Designing a minibinder against a Streptomyces OsmC family protein

The target was an OsmC family protein from Streptomyces: MAAGWAACFLGALRRAATTRKIRLTSITITAEFTLTHGDDGEFNLSAVLNPVLGGVDQATAEALAHAAHRVCPYSKATRDDIPVTIDATTV

The starting design was a minibinder of 89 residues: SKTKRLTMLADADNKGKAEENFREFIDFLRESGMSEETIKLYEELFEELKKAKEEGDDEEMEKIIEKYEKKTGNRKLFILVIAIALLAS

Computed backbone of the complex, before any changes:
């Protein structure tokens, strides 16, 4: 299965908006990854996903982003040991 | 062994960003003491994924992921290379 996390998340965002009869005027996604190497020799990874949604207010943007994160199958690949923060914003 | 933090911004609209993010990742691994053999493995993975994505060959991308998943001993690093290759290009 291809690792298309951003593409999966984008599709889930569009579906969530369609289900709610919301027209998004734009969608941009950025991601920030933080990789650390601890004294125990372990690597740890965390991510912030920042969808920027046009045509909605902030509360709606947050609701759509969290709905998309819940249904995206690649979100399960991160498991509990790779924290992911969803930081939705509007334009 | 020390704590280091490497922050990479993946932007789907910036196709040159994948190469920069990957170089920073590799530099971090070298600074962390990673062997050149393991670094070469991640370099091969990145290049194969990038080529398959440019060609739009989803089946090849899955074969590449399966091939390298068995070779890497670190799931978190493996996932990050895939994200760098596919999110930012």
């Amino acid at each position: 299965m291809a690792a298309g996390w951003a593409a999966c998340f984008l599709g889930a965002l569009r579906r969530a908006a369609t289900t709610r009869k919301i027209r998004l005027t734009s969608i941009t996604i950025t991601a920030e990854f933080t990789l650390t190497h601890g004294d125990d020799g372990e690597f740890n990874l965390s991510a912030v996903l920042n969808p920027v949604l046009g045509g909605v207010d902030q509360a709606t943007a947050e609701a759509l982003a969290h709905a998309a994160h819940r249904v995206c199958p690649y979100s399960k690949a991160t498991r509990d040991d790779i924290p992911v923060t969803i930081d939705a914003t509007t334009v | 062994s020390k704590t280091k933090r490497l922050t990479m911004l993946a932007d789907a609209d910036n196709k040159g960003k994948a190469e920069e993010n990957f170089r920073e990742f590799i530099d971090f691994l070298r600074e962390s003491g990673m062997s050149e053999e393991t670094i070469k493995l991640y370099e091969e993975l990145f290049e194969e994924l990038k080529k398959a994505k440019e060609e739009g060959d989803d089946e090849e991308m899955e074969k590449i992921i399966e091939k390298y998943e068995k070779k890497t001993g670190n799931r978190k690093l493996f996932i990050l290379v895939i994200a760098i290759a596919l999110l930012a290009s």

The site centered on a target strand carrying F33, L35 and H37, with F43 and L45 nearby. The binder's first helix met this largely hydrophobic surface through F25, F28, L29 and S32, and its fourth helix through K76, L77, L80 and A83. All structures and binding effects described here were predicted by computer, and none was measured in a laboratory. Each candidate was made by mutating the running best, initially the starting design.

The first candidate changed R to E at position 5 and M to I at position 8, and it ranked about the same. On the binder's first strand, E5 kept arginine's contact with target T34 and added T36. Where methionine had only grazed the target, I8 packed against F33 and hydrogen-bonded to it, backbone to backbone. These additions brought no clear advantage, and neither mutation was kept.

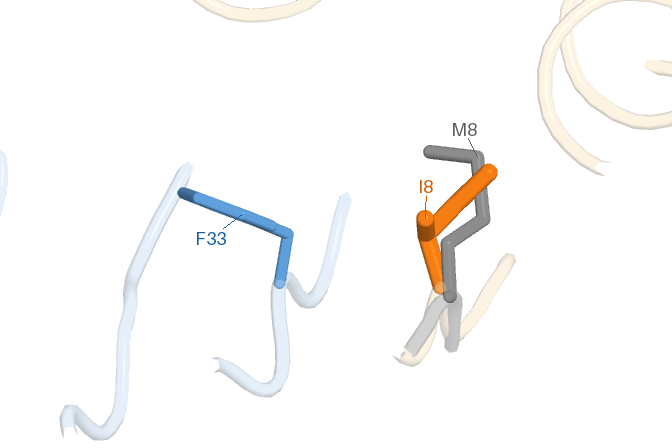
M to I at position 8 beside target F33, with the old side chain gray, the new one orange and the target blue. In every panel, a dashed line is a polar contact in that particular model; the text goes by what most predictions agree on, which may be fewer bonds.

Pairing R to E at position 5 with A to L at position 10 was predicted to be harmless, though no better. Glutamate again touched target T34 and T36. Farther along the strand, alanine had scarcely reached target I29, whereas leucine lay against F33 and made a backbone hydrogen bond with A31. The starting design remained the running best.

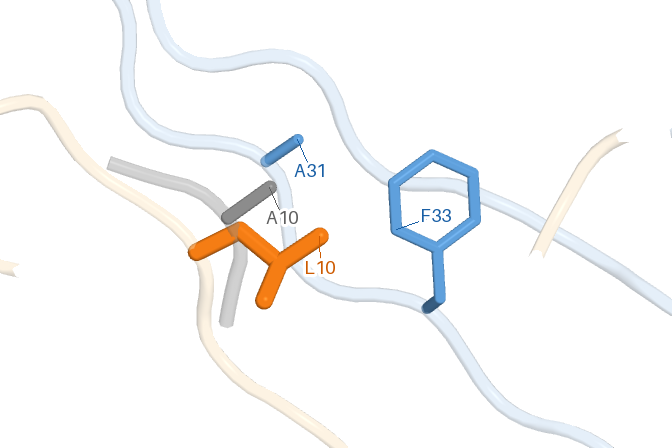
A to L at position 10, with target A31 and F33.

Next came F to Y at position 28 and A to V at position 83, which ranked lower. Tyrosine kept the first helix's contacts with target L35, H37 and F43 and added hydrogen bonding to the target backbone. Valine, like alanine, touched target F33, but binder L80 lost target L35. The extra bulk may have disturbed the neighboring packing.

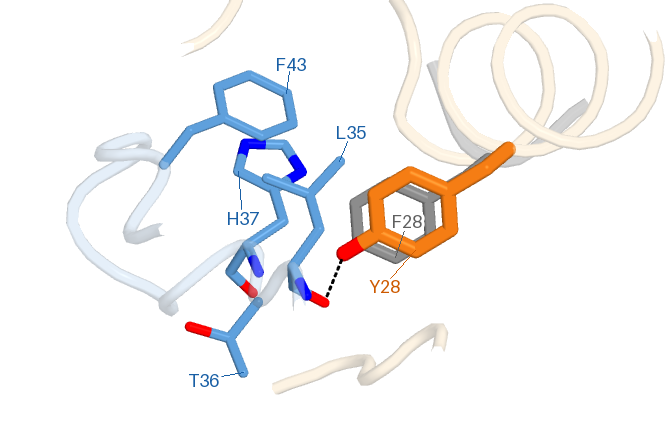
F to Y at position 28, with target L35, T36, H37 and F43.

Changing K to Q at position 2 and L to Y at position 6 left the ranking essentially unchanged. Both positions, in the opening loop and first strand, had been at the fringe of contact. Now Q2 hydrogen-bonded with target H37 and Y6 with target F33, but through backbone atoms, which need no particular side chain. The pair was set aside.

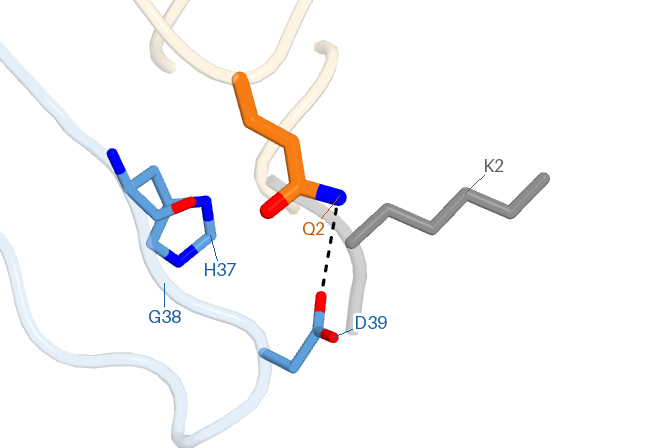
K to Q at position 2 near target H37, G38 and D39, with the old binder laid onto the new pose.

The combination of F to S at position 28 and A to F at position 83 was predicted to be very harmful. The new ring on the fourth helix reached target W5 as well as F33, but serine gave up the packing against target L35, H37 and F43. A small polar residue probably left that patch poorly covered.

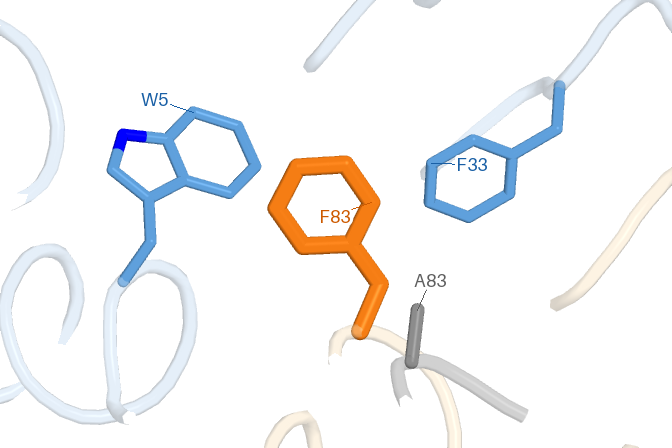
A to F at position 83, with target W5 and F33.

With R to N at position 5 and F to W at position 28, the design was disfavored by the calculation. Asparagine replaced packing against target T34 with a hydrogen bond. Tryptophan kept phenylalanine's partners and added target T36, yet binder S32 lost its hydrogen bond to target H37 and its contact with F43. The larger ring may have crowded its neighbor.

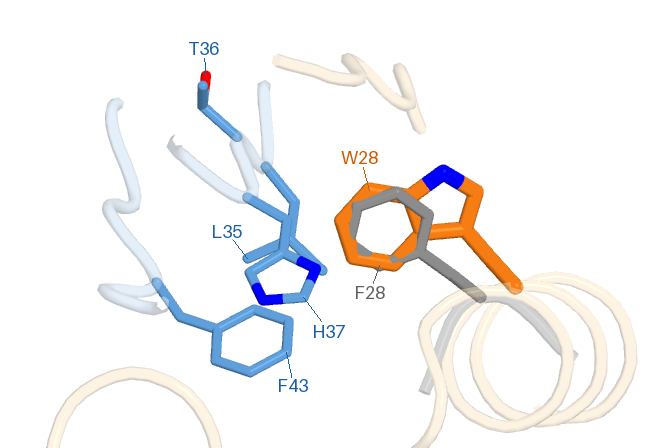
F to W at position 28, with target L35, T36, H37 and F43.

Another candidate combined A to L at position 10 with L to W at position 87, and it ranked higher. L10 again paired with the backbone of target A31 and touched F33. In the binder's terminal loop, leucine 87 had hardly met the target, but tryptophan spread across A6, I29, A31 and F33 and hydrogen-bonded to the backbone of I29. A broad ring bearing a hydrogen bond donor plausibly suited this mix of nonpolar side chains and accessible backbone. Since L10 had appeared earlier without benefit, tryptophan seemed the likelier contributor, although it was never tested alone. Both mutations entered the running best.

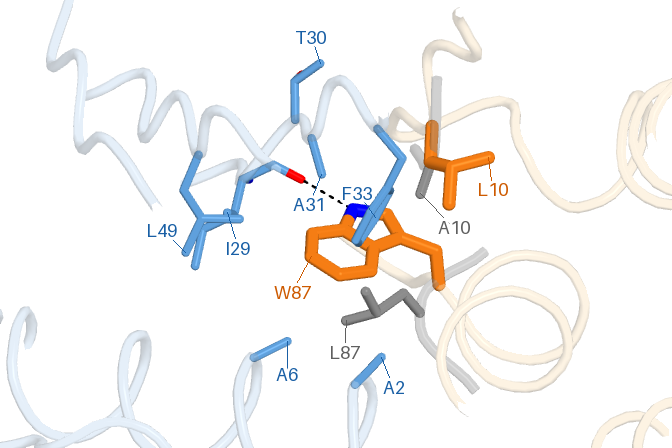
L to W at position 87 and A to L at position 10, with target residues including A6, I29, A31 and F33.

On that background, M to I at position 8 and L to R at position 86 were predicted to boost binding. Position 8 kept its existing backbone bond with target F33. In the terminal loop, arginine retained leucine's contact with target A3 and added hydrogen bonds to the backbone of M1 and A2, whose carbonyls would suit its long, donor-rich side chain. Binder E62 also gained packing against target A2, and W87 a backbone bond with target A6. The two effects could not be separated, and both mutations were carried forward.

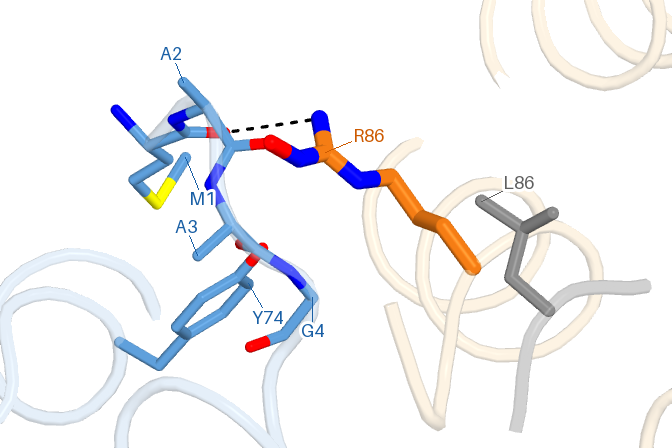
L to R at position 86, with target M1, A2, A3, G4 and Y74.

Changing F to W at position 25 and F to E at position 28 ranked far below the new running best. Both phenylalanines had rested against target L35, with F28 also covering T36, H37 and F43. The calculation could not place this variant reliably, so its contacts were unknown. A charge on a hydrophobic patch, beside an enlarged ring, was a plausible cause.

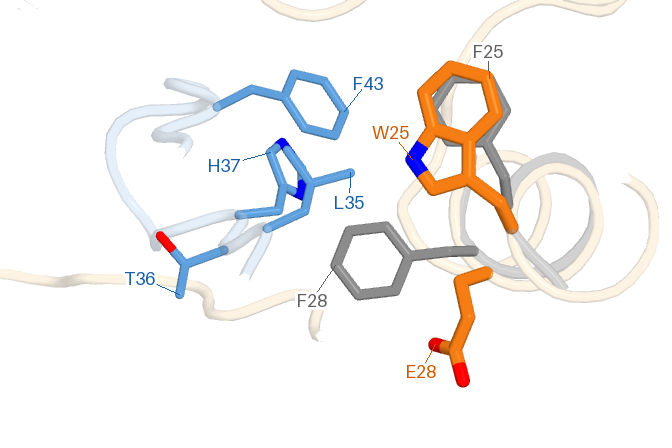
F to E at position 28 and F to W at position 25 near target L35, T36, H37 and F43, with the variant laid onto the earlier design's pose.

The pair R to T at position 75 and W to L at position 87 was strongly disfavored by the calculation. From the fourth helix, arginine had hydrogen-bonded to the backbone of target A77, whereas threonine made no lasting contact. Leucine kept only target A6 from tryptophan's broad footprint. Both shorter side chains appeared to surrender useful interactions.

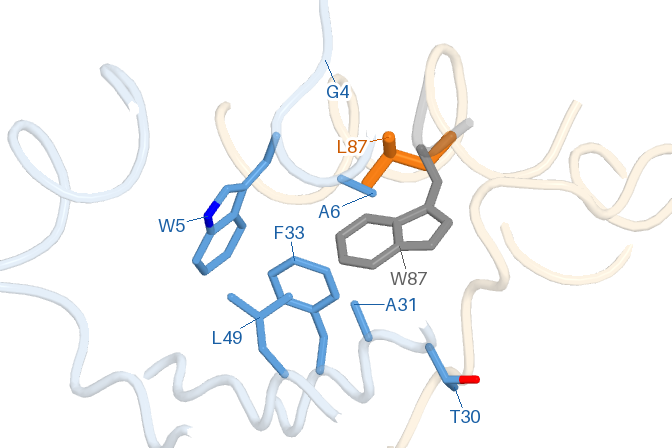
W to L at position 87, with target residues including W5, A6, A31 and F33.

Within the fourth helix, L to V at position 77 and L to Y at position 80 were predicted to diminish binding sharply. Valine still touched target F43 but no longer reached L35, while tyrosine kept target F33 and L35 and lost L45. The leucines probably fitted this surface better, and valine is also less at home in a helix.

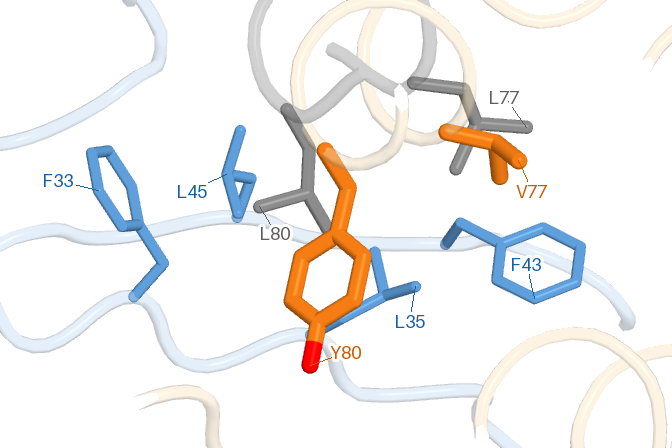
L to Y at position 80 and L to V at position 77, with target F33, L35, F43 and L45.

Then E to N at position 62 was combined with S to F at position 89, and the candidate ranked lower. On the third helix, asparagine lost glutamate's hydrogen bonds to the backbone of target M1 and A2. At the binder's end, phenylalanine traded serine's backbone bond with target G4 for packing against target A6, L10 and I29. Binder W87 lost part of its footprint, suggesting that the rings competed for space.

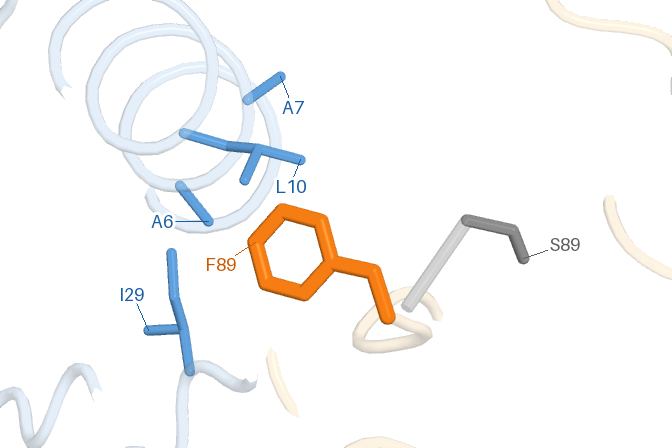
S to F at position 89 near target A6, A7, L10 and I29, with the old binder laid onto the new pose.

Mutating L to S at position 80 and S to P at position 89 was predicted to be harmful. Leucine had bridged target F33, L35 and L45, but serine only brushed the latter two. Proline, which has no backbone amide hydrogen, lost the bond with target G4. Either loss might have outweighed a new hydrogen bond from binder R86 to target Y74.

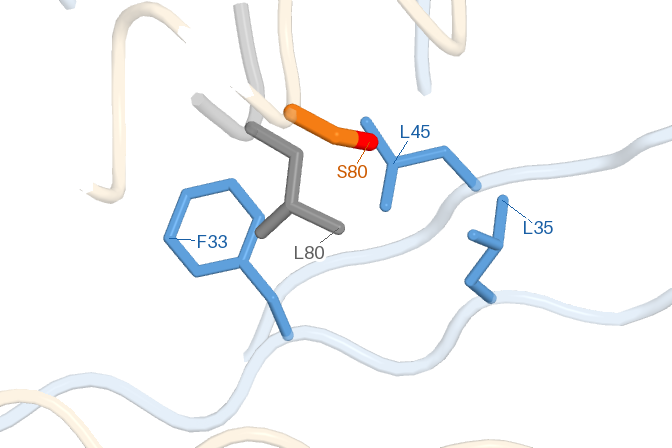
L to S at position 80, with target F33, L35 and L45.

Back on the first strand, K to S at position 4 and L to W at position 6 were disfavored by the calculation. Their backbone bonds with target H37 and L35 survived, and tryptophan added packing against L35. These local contacts did not explain the result, although binder W87 lost its hydrogen bond to target I29 and its contact with T30.

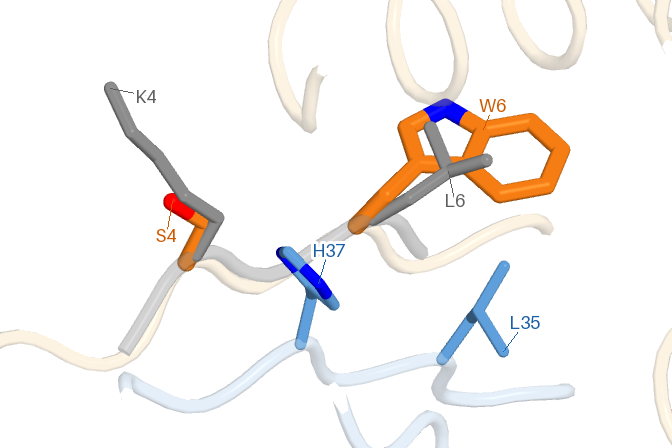
L to W at position 6 and K to S at position 4, with target L35 and H37.

A candidate carrying K to L at position 4 and L to F at position 80 ranked much lower. Phenylalanine touched the same target residues as leucine, but the binder shifted and its strand slipped along the target's. Position 4 now paired with target L35 instead of H37, position 6 with F33 instead of L35, and position 8 with A31 instead of F33. This altered alignment may have been the cost, and either mutation could have caused it.

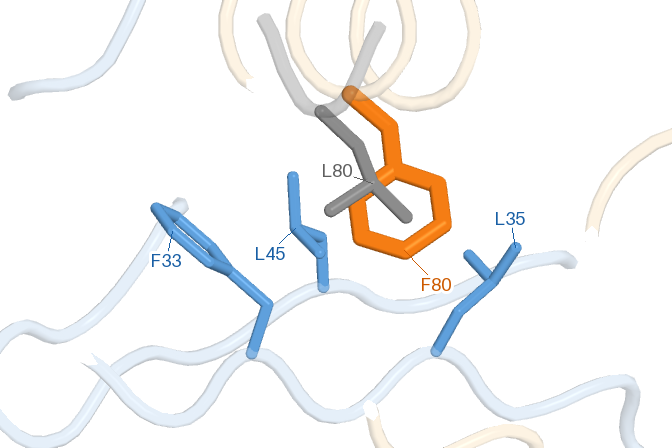
L to F at position 80, with target F33, L35 and L45.

Together, F to M at position 28 and L to Y at position 80 were predicted to diminish binding greatly. Both new side chains kept their predecessors' partners, yet target H37 lost its hydrogen bonds with binder K4 and S32. A flexible chain in place of a ring, and a ring in place of leucine, apparently reached the same residues without reproducing the fit.

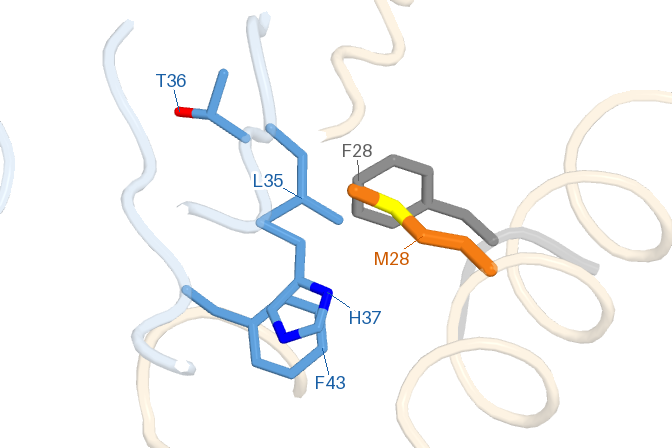
F to M at position 28, with target L35, T36, H37 and F43.

The mutations L to F at position 6 and R to E at position 86 were predicted to be very harmful. Phenylalanine kept the backbone bond with target L35 and added packing there. Glutamate left arginine's partners at the target's amino terminus and hydrogen-bonded to the backbone of W5, A6 and A7, while binder W87 lost its backbone bond with A6. Exchanging a donor for an acceptor may have drawn the loop into a poorer arrangement.

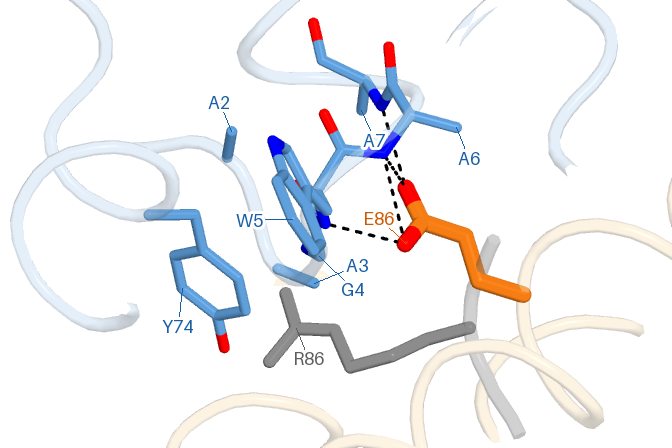
R to E at position 86, with target A2 through A7 and Y74.

Changing R to W at position 75 and S to T at position 89 was heavily disfavored by the calculation. Neither replacement stayed in contact with the target, so the hydrogen bonds to its A77 and G4 disappeared. Despite lying near the like charge of target R79, arginine seemed to offer a reach and polar tip that tryptophan could not match.

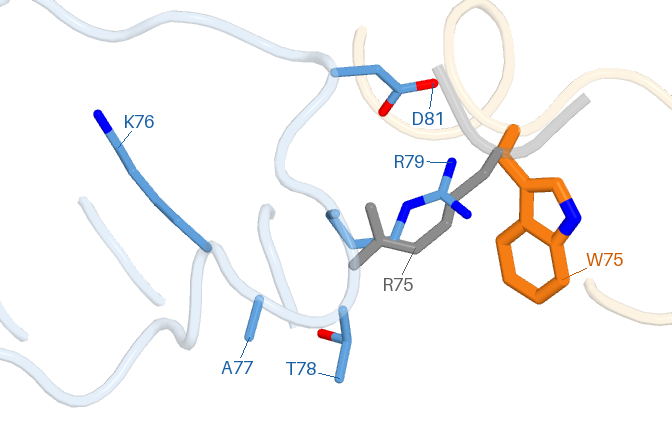
R to W at position 75, with target K76, A77, T78, R79 and D81.

The best design overall was the eighth candidate, which carried M to I at position 8, A to L at position 10, L to R at position 86 and L to W at position 87. It ranked far higher than the start, and its interface was predicted with confidence.

Its sequence was: SKTKRLTILLDADNKGKAEENFREFIDFLRESGMSEETIKLYEELFEELKKAKEEGDDEEMEKIIEKYEKKTGNRKLFILVIAIARWAS

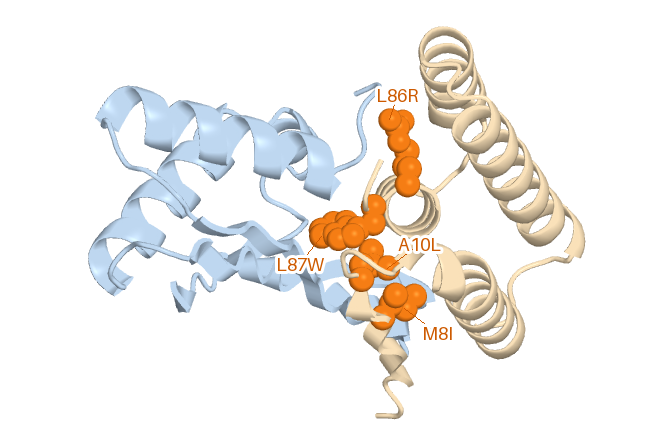
The whole final complex, with the target pale blue, the binder pale orange and the side chains that differ from the start as orange spheres.

So what did this target want? The predictions favored a binder strand whose positions 4, 6, 8 and 10 paired with the backbone of target H37, L35, F33 and A31. Beside it, they favored closely fitted hydrophobic side chains over target F33, L35, F43 and L45, with phenylalanine at binder positions 25 and 28, leucine at 77 and 80, and a small alanine at 83. Around that core, they preferred a broad tryptophan at 87 and polar residues that met the target backbone, namely the binder's E62, R75, R86 and S89.

Because mutations came in pairs, the preferences at single positions remained inferences. Still, every candidate that replaced binder F28 or L80 ranked lower, whether the replacement was larger, smaller or more polar. The predictions also argued against shrinking W87, reversing the charge at 86, or replacing R75 or S89. Above all, they tended to disfavor new contacts that came at the expense of the existing packing and backbone hydrogen bonds.